The site on this target, an actinomycete Immunity protein 40 domain-containing protein, poses a mixed chemical problem. Hydrophobic side chains from a helix and neighboring strands lie among an arginine, a histidine and aspartates, so a binder has to cover greasy surface without stranding polar groups.

Target: MTVTDLSFLQPDLQSGARCDPNGEVSWPASQASAVIEALAGSGRLILGLDIRDYQSDGTFIEVPRWSYTGSDVQEACSIALAVLSHGDLPGEWVLVTW

Starting antibody Fv: VH: QVQLQQSGAELVRPGTSVKISCKASGYNFLDYSMGWVKQRPGHGLEWIGDIYIFVNYKNYNEKFKGKATLTADTSSSTAYMQLSSLTSEDSAVYFCATTKKGKAYWGQGTTLTVSS VL: DIQMTQSSSSFSVSLGDRTTITCKASEDVYNYLAWFQQKPGNAPRLLISGGNNLATGVPSRFSGSGSGKDYTLSITSLQTEDVATYYCQQNYLLPYTFGGGTKLEIK

Backbone model:
């Protein structure tokens, strides 16, 4: 089991996180914009956004949406926010990778 | 009221380029992506790609990389698709379209005829 | 690429009847599926998003269902304005792809 350090986030973003055993972290869609901004504000490079549809048996359906191949923290943030806001995204959870 | 108004029909020769415009009104142009779709009789509908306007981020169907170039002019609220090195296979009706929150808006279509 | 197959190219259906149009994906698309209506000379019109979510302004006689690879558009109490071609589209994975279309006609 891998534990991802979330101590740089405000407490509500820490408590809203769903931490998977492999160290991946998802947030409710309503918190995803704030997480993206906090990551970029701390100098962290966002590498991707996916939708996760968690099932009752503990598995999930992964819906790939976006990955970033550049190295610009602010560019990644701007594109991530645009991707998040434009879709009709039926999933309730957003996986954020950095 | 949301409207996507496309440029008029084009009749062009093979090997040339054409630029199709899609002027948006009635909504905040920067808040939406703009998609492009090709329709030929007998070939159905094909997704060409989309552009996220305010960040200028683009996705292309691999079949159209090198054929189509998506751009936008935020000052005129107009999206563009340029098609290059035209052949008869590019003769089609082309649509721009945008979606948000269970609504979809489509342009009226632009007919392109590539004829020698 | 995910291939979308609409096995019937056309139907003739009586006014007032119920009909269904089917769409099969080559891979699971997890309800990332839309249905469009297109009349001759017009742009496509969104009917259903997310497999079963009725788009704004679309009559409730339209509905979508399905899961995995198999999806269905249902039209109850068929009306004359429903004469059109219907397309499914998956938006699970790029490139997004459409079915070949099903033309609906009145007997």
């Amino acid at each position: 089991m891998t534990v991802t350090d979330l101590s740089f986030l405000q407490p509500d973003l820490q408590s809203g996180a769903r931490c998977d055993p492999n160290g991946e972290v998802s947030w409710p869609a309503s918190q995803a914009s704030a997480v993206i901004e906090a990551l970029a504000g701390s100098g962290r490079l966002i590498l991707g956004l996916d939708i996760r549809d968690y099932q009752s048996d503990g598995t999930f359906i992964e819906v790939p949406r976006w990955s970033y191949t550049g190295s610009d923290v602010q560019e990644a943030c701007s594109i991530a926010l645009a991707v998040l806001s434009h879709g009709d995204l039926p999933g309730e959870w957003v996986l954020v990778t950095w | 009221q949301v409207q996507l108004q496309q440029s008029g029909a084009e009749l062009v020769r093979p090997g040339t380029s054409v630029k199709i415009s899609c002027k948006a009104s009635g909504y905040n142009f920067l808040d939406y992506s703009m998609g492009w779709v090709k329709q030929r009789p007998g070939h159905g509908l094909e997704w060409i790609g989309d552009i996220y306007i305010f960040v200028n981020y683009k996705n292309y169907n691999e079949k159209f990389k090198g054929k189509a170039t998506l751009t936008a002019d935020t000052s005129s609220s107009t999206a563009y698709m340029q098609l290059s090195s035209l052949t008869s296979e590019d003769s089609a009706v082309y649509f721009c379209a945008t979606t948000k929150k269970g609504k979809a808006y489509w342009g009226q279509g632009t007919t392109l005829t590539v004829s020698s | 690429d995910i291939q979308m197959t609409q096995s019937s190219s056309s139907f003739s259906v009586s006014l007032g009847d119920r009909t269904t149009i089917t769409c099969k994906a080559s891979e699971d698309v997890y309800n990332y599926l839309a249905w469009f209506q297109q009349k001759p000379g017009n742009a496509p019109r969104l009917l259903i998003s997310g497999g079963n979510n009725l788009a704004t302004g679309v009559p409730s006689r339209f509905s979508g269902s399905g899961s995995g690879k198999d999806y269905t558009l249902s039209i109850t109490s068929l009306q004359t304005e429903d004469v059109a071609t219907y397309y499914c589209q998956q938006n699970y994975l790029l490139p997004y792809t459409f079915g070949g279309g099903t033309k609906l006609e009145i007997k």

All structures and binding outcomes here are computed, not measured. H: and L: mark the binder's heavy and light chains, each numbered sequentially, and unprefixed residues are the target's. Each trial mutates the template, the best design so far, and is judged against it.

Trial 1 is H:D31->Y + L:Y30->W. The aspartate's backbone hydrogen-bonds to H86, and the tyrosine rests against I61. For this binder, the pair is predicted to hinder binding severely. No reliable complex emerges; the larger rings may crowd the site, but either could be responsible.

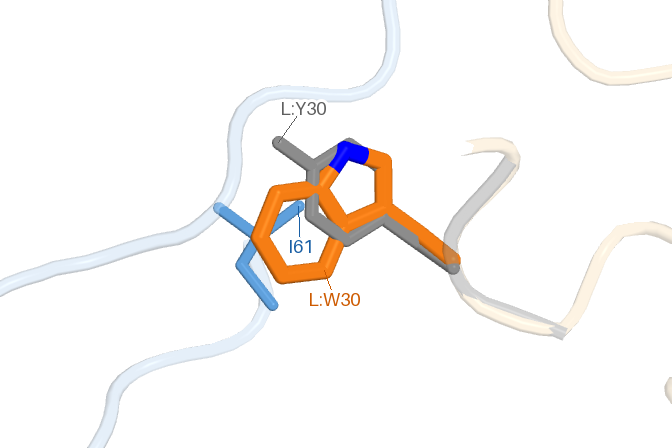
L:Y30->W beside I61, overlaid on the template's pose, with old side chains gray, new ones orange and target residues blue. Only one of the repeated predictions is pictured each time, with dashes for its possible hydrogen bonds; the discussion ignores those that don't recur across predictions.

Trial 2 is L:N91->D + L:Y96->W. The asparagine's backbone bonds to R65, while the tyrosine has no consistent contact. The predicted outcome is a gain in binding, and this becomes the template. L:D91 keeps the bond and L:W96 grazes R65, although H:D31 loses its bond and L:Y32 leaves P90. A carboxylate and an indole could each suit an arginine's surroundings.

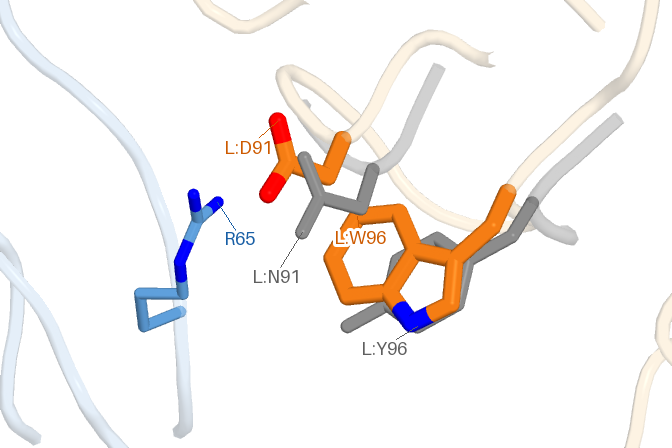
L:N91->D + L:Y96->W near R65.

Trial 3 is H:L30->M + H:Y57->M + L:Y30->L + L:Y32->R. The H:L30 backbone bonds to H86, H:Y57 covers W66 and I79, L:Y30 meets I61, and L:Y32 lies on V63 while hydrogen-bonding to D53. Predicted binding falls far below the template's. The complex cannot be placed with confidence, plausibly because so much aromatic surface disappears at once.

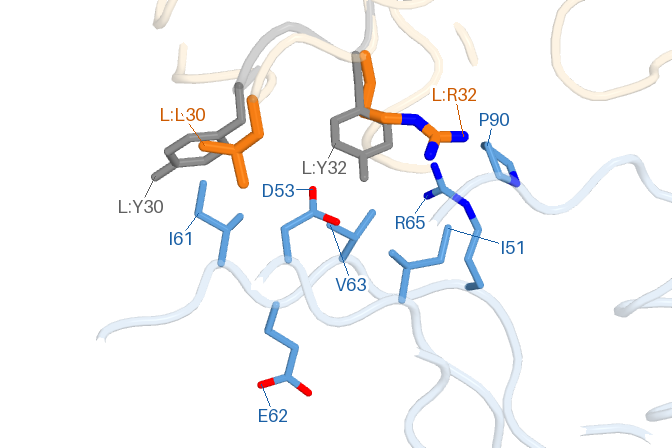
L:Y32->R + L:Y30->L overlaid on the template's pose, near D53, I61, V63 and P90.

Trial 4 is H:D31->L + H:Y57->Q + H:T99->N + L:D91->Q. H:D31 skims S85 and H86, H:Y57 covers W66 and I79, H:T99 brushes D88, and L:D91 bonds to R65. The set is predicted to hinder binding greatly. With no dependable structure, one can only suspect that glutamine replaces a ring poorly on hydrophobic surface, or that the charge near R65 is missed.

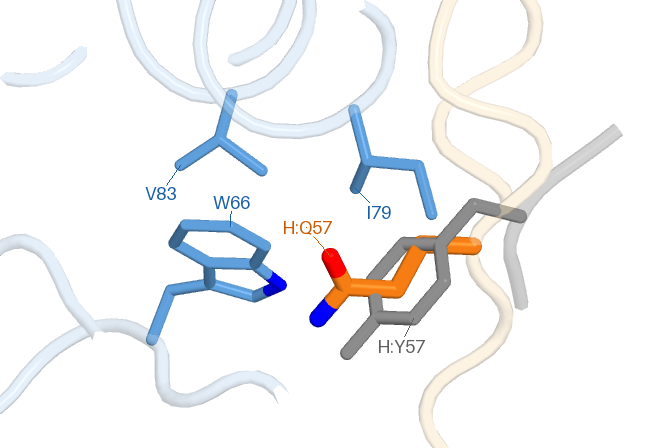
H:Y57->Q overlaid on the template's pose, near W66, I79 and V83.

Trial 5 is H:Y52->F + H:T99->Y + L:D91->F + L:W96->S. H:Y52 spans A82, V83, H86 and G87, H:T99 brushes D88, and the light-chain pair adjoin R65. The computed outcome is a large loss of binding. No convincing pose forms. Both neighbors of R65 change character, so the subtler loss of a hydroxyl at H:52 cannot be judged separately.

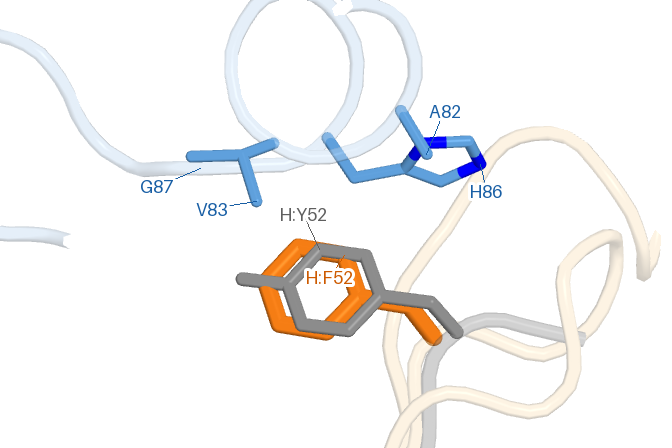
H:Y52->F beside A82, V83, H86 and G87.

Trial 6 is H:D31->V + L:L93->I. The aspartate lightly touches S85 and H86, and the leucine sits against P64. Predicted binding goes down. L:I93 still meets P64, but H:V31 grazes only S85, and L:Y32 loses its bond to D53. Both newcomers branch at the beta carbon, which may nudge their loops.

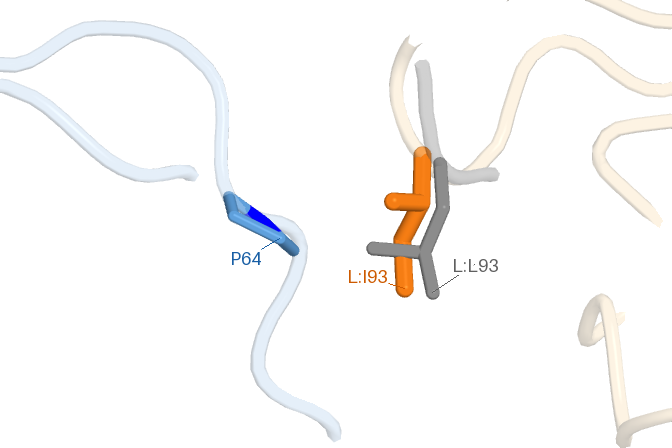
L:L93->I against P64.

Trial 7 is H:L30->V + H:D31->V. The leucine's backbone bonds to H86, with the aspartate skimming S85 and H86. The pair is predicted to hinder binding badly. Neither valine holds a contact, though H:S33 gains a hydrogen bond to H86 and L:Y32 regains P90. Adjacent branched residues may reshape the backbone that H86 relies on.

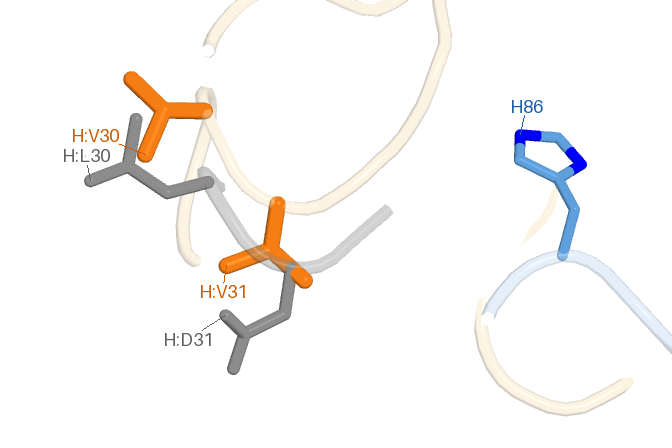
H:D31->V + H:L30->V near H86.

Trial 8 is H:S33->A + H:G102->R. The serine shares a backbone-to-backbone hydrogen bond with H86, and the glycine has no stable contact. The modelled outcome is a gain in binding, and both mutations are carried forward. Alanine preserves the bond, which needs no hydroxyl; H:R102 just reaches D88, and L:Y92 gains contact with P64. Charge attraction to D88 may contribute, though no salt bridge appears.

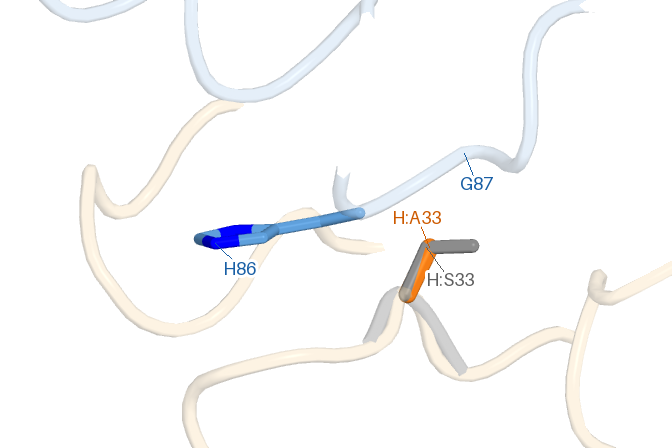
H:S33->A beside H86 and G87.

Trial 9 is H:D31->E + H:Y32->R + H:A33->S + L:Y30->I. The heavy-chain residues all border H86, the alanine through its backbone bond, while L:Y30 meets I61. Computed binding drops sharply. H:E31 gains a backbone bond to H86, H:R32 and H:S33 merely graze it, and L:I30 still meets I61. H:Y52 loses G87 and H:F54 loses H86, suggesting a looser fit around the histidine.

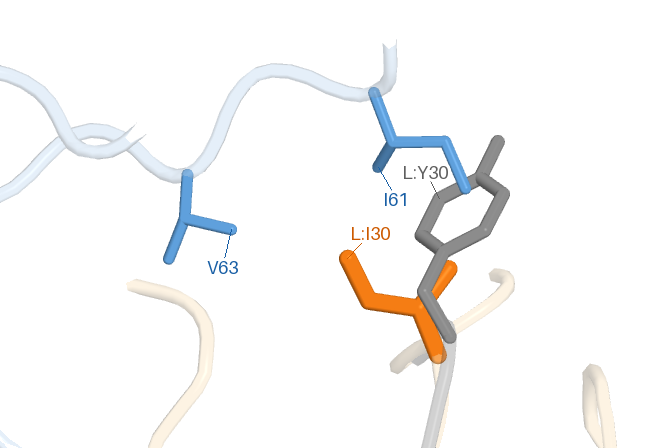
L:Y30->I near I61 and V63.

Trial 10 is H:D31->N + H:K100->H + L:Y30->L + L:D91->Q. These positions skim S85 and H86, brush D88, contact I61 and bond to R65, respectively. Together the mutations are predicted to hinder binding severely. The pose is unresolved; giving up the carboxylate near R65 is one candidate cause among several.

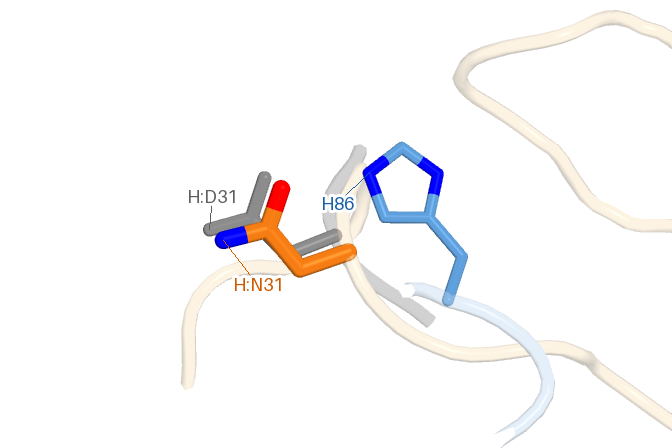
H:D31->N overlaid on the template's pose, beside H86.

Trial 11 is H:Y52->I + H:T99->Q. The tyrosine spans A82, V83, H86 and G87, and the threonine now grazes H86. The expected outcome is a large loss of binding. No trustworthy complex results. Isoleucine probably cannot cover the helix end as tyrosine does, although the longer glutamine could also interfere.

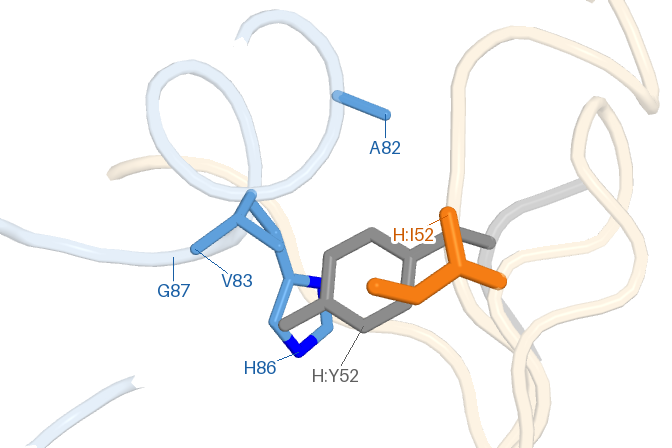
H:Y52->I beside A82, V83, H86 and G87.

Trial 12 is H:Y32->H + H:F54->S + H:K100->G + L:L93->K. H:Y32 grazes H86, H:F54 leans on it, H:K100 brushes D88, and L:L93 sits against P64. Predicted binding goes up, making this the template. H:S54 hydrogen-bonds to H86 and the other mutated positions keep their contacts, while H:A33 loses its backbone bond. A small hydroxyl may suit the imidazole better than a phenyl ring does, and lysine's aliphatic stem can stand in for leucine, but no mutation is isolated.

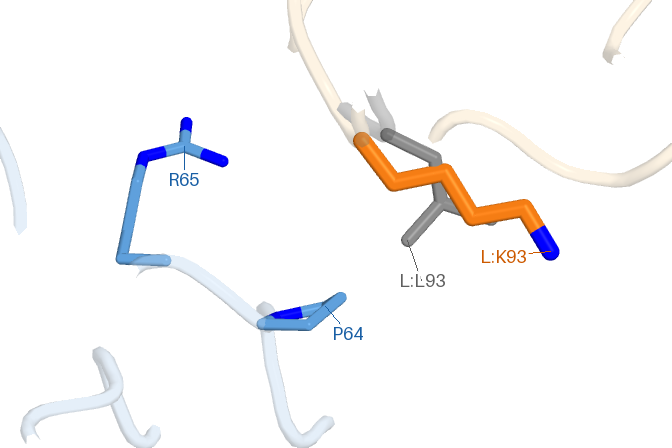
L:L93->K near P64 and R65.

Trial 13 is H:A33->S + H:S54->W + L:N52->H + L:D91->N. H:A33 grazes H86, H:S54 hydrogen-bonds to it, L:N52 has no regular partner, and L:D91 bonds to R65. The combination is predicted to hinder binding heavily. No pose is credible. Tryptophan puts bulk where the serine bond was, and asparagine removes the charge near R65; either could matter.

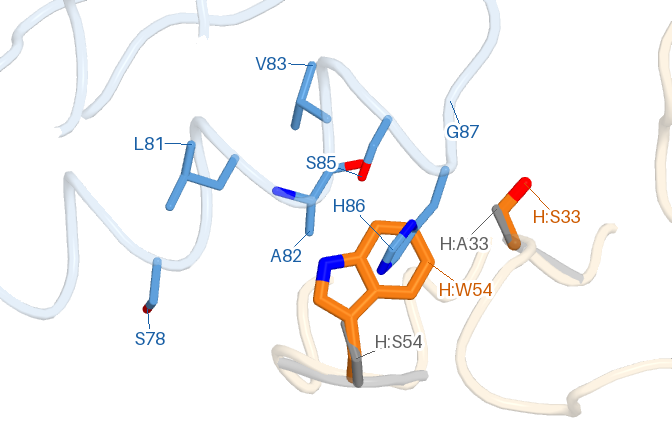
H:S54->W + H:A33->S overlaid on the template's pose, near A82, S85 and H86.

Trial 14 is H:Y52->L + H:V55->Y + H:Y57->V + H:T99->L. The first three cover the helix from S78 to G87, along with W66, and the threonine grazes H86. The predicted outcome is a large loss of binding. The binder shifts: H:L52 meets L81 and A82, H:Y55 meets E37 and L81, H:V57 meets S78, and H:L99 skims S85 and H86. H:D50 bonds to H86 and H:R102 forms a salt bridge with D88, but the light chain loses I61, V63 and P90. The new polar contacts apparently cannot repay the lost packing.

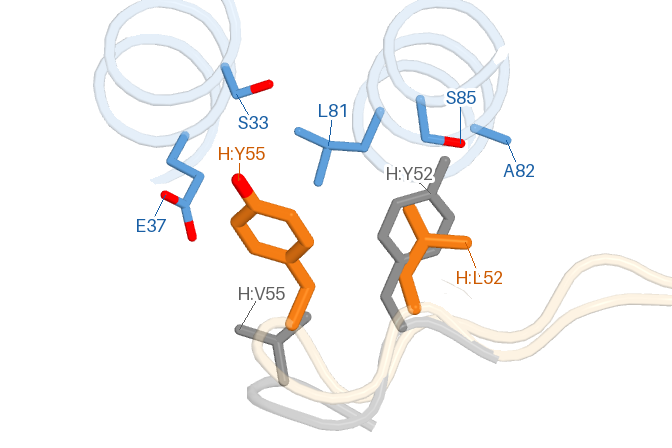
H:Y52->L + H:V55->Y with the old binder overlaid on the new pose, near E37, L81 and A82.

Trial 15 is H:Y57->M + L:Y32->D. H:Y57 covers W66 and I79, while L:Y32 bonds to D53 and lies on V63 and P90. Modelled binding falls steeply. The complex has no reliable placement. Both rings are gone, and the new aspartate may repel D53.

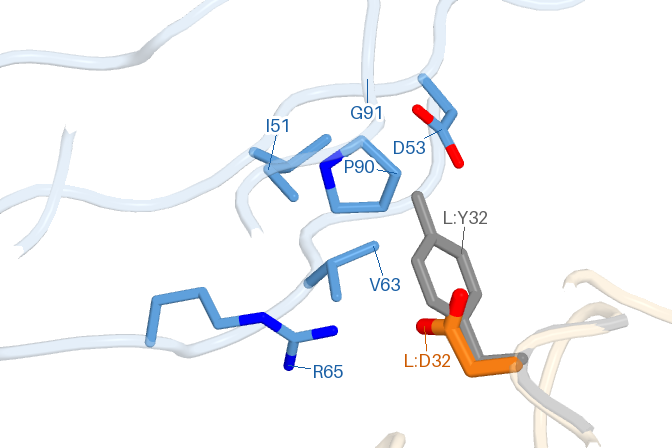
L:Y32->D overlaid on the template's pose, near D53, V63 and P90.

The best design overall comes from trial 12 and also carries the mutations of trials 2 and 8. Its interface is confidently modelled, and its predicted binding is far better than the starting antibody's.

Final design: VH: QVQLQQSGAELVRPGTSVKISCKASGYNFLDHAMGWVKQRPGHGLEWIGDIYISVNYKNYNEKFKGKATLTADTSSSTAYMQLSSLTSEDSAVYFCATTGKRKAYWGQGTTLTVSS VL: DIQMTQSSSSFSVSLGDRTTITCKASEDVYNYLAWFQQKPGNAPRLLISGGNNLATGVPSRFSGSGSGKDYTLSITSLQTEDVATYYCQQDYKLPWTFGGGTKLEIK

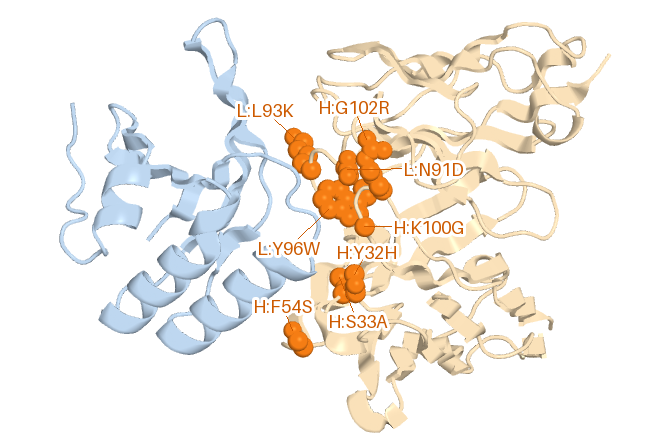
The final complex, with the target pale blue, the binder pale orange and side chains that differ from the start as orange spheres.

The predictions favor keeping the hydrophobic surfaces covered. Tyrosines at H:52 and H:57, with a compact valine at H:55, fit the helix face and W66. Tyrosines at L:30, L:32 and L:92 cover I61, V63, P64 and P90, with L:Y32 also bonding to D53 and L:Y92 to the E62 backbone. L:93 needs only some aliphatic surface for P64.

The polar anchors are H86 and R65. The models favor backbone bonds to H86 from H:L30 and H:D31, with a small hydroxyl at H:54, and backbone bonds to R65 from L:91 and L:92, with aspartate at L:91 and tryptophan at L:96. Basic side chains at H:101 and H:102 suit D88. The predictions discourage removing the interface tyrosines, placing valines at H:30 and H:31, neutralizing L:D91, or trading the light chain's packing for a salt bridge. Because every trial combines mutations, each single-position preference remains an inference.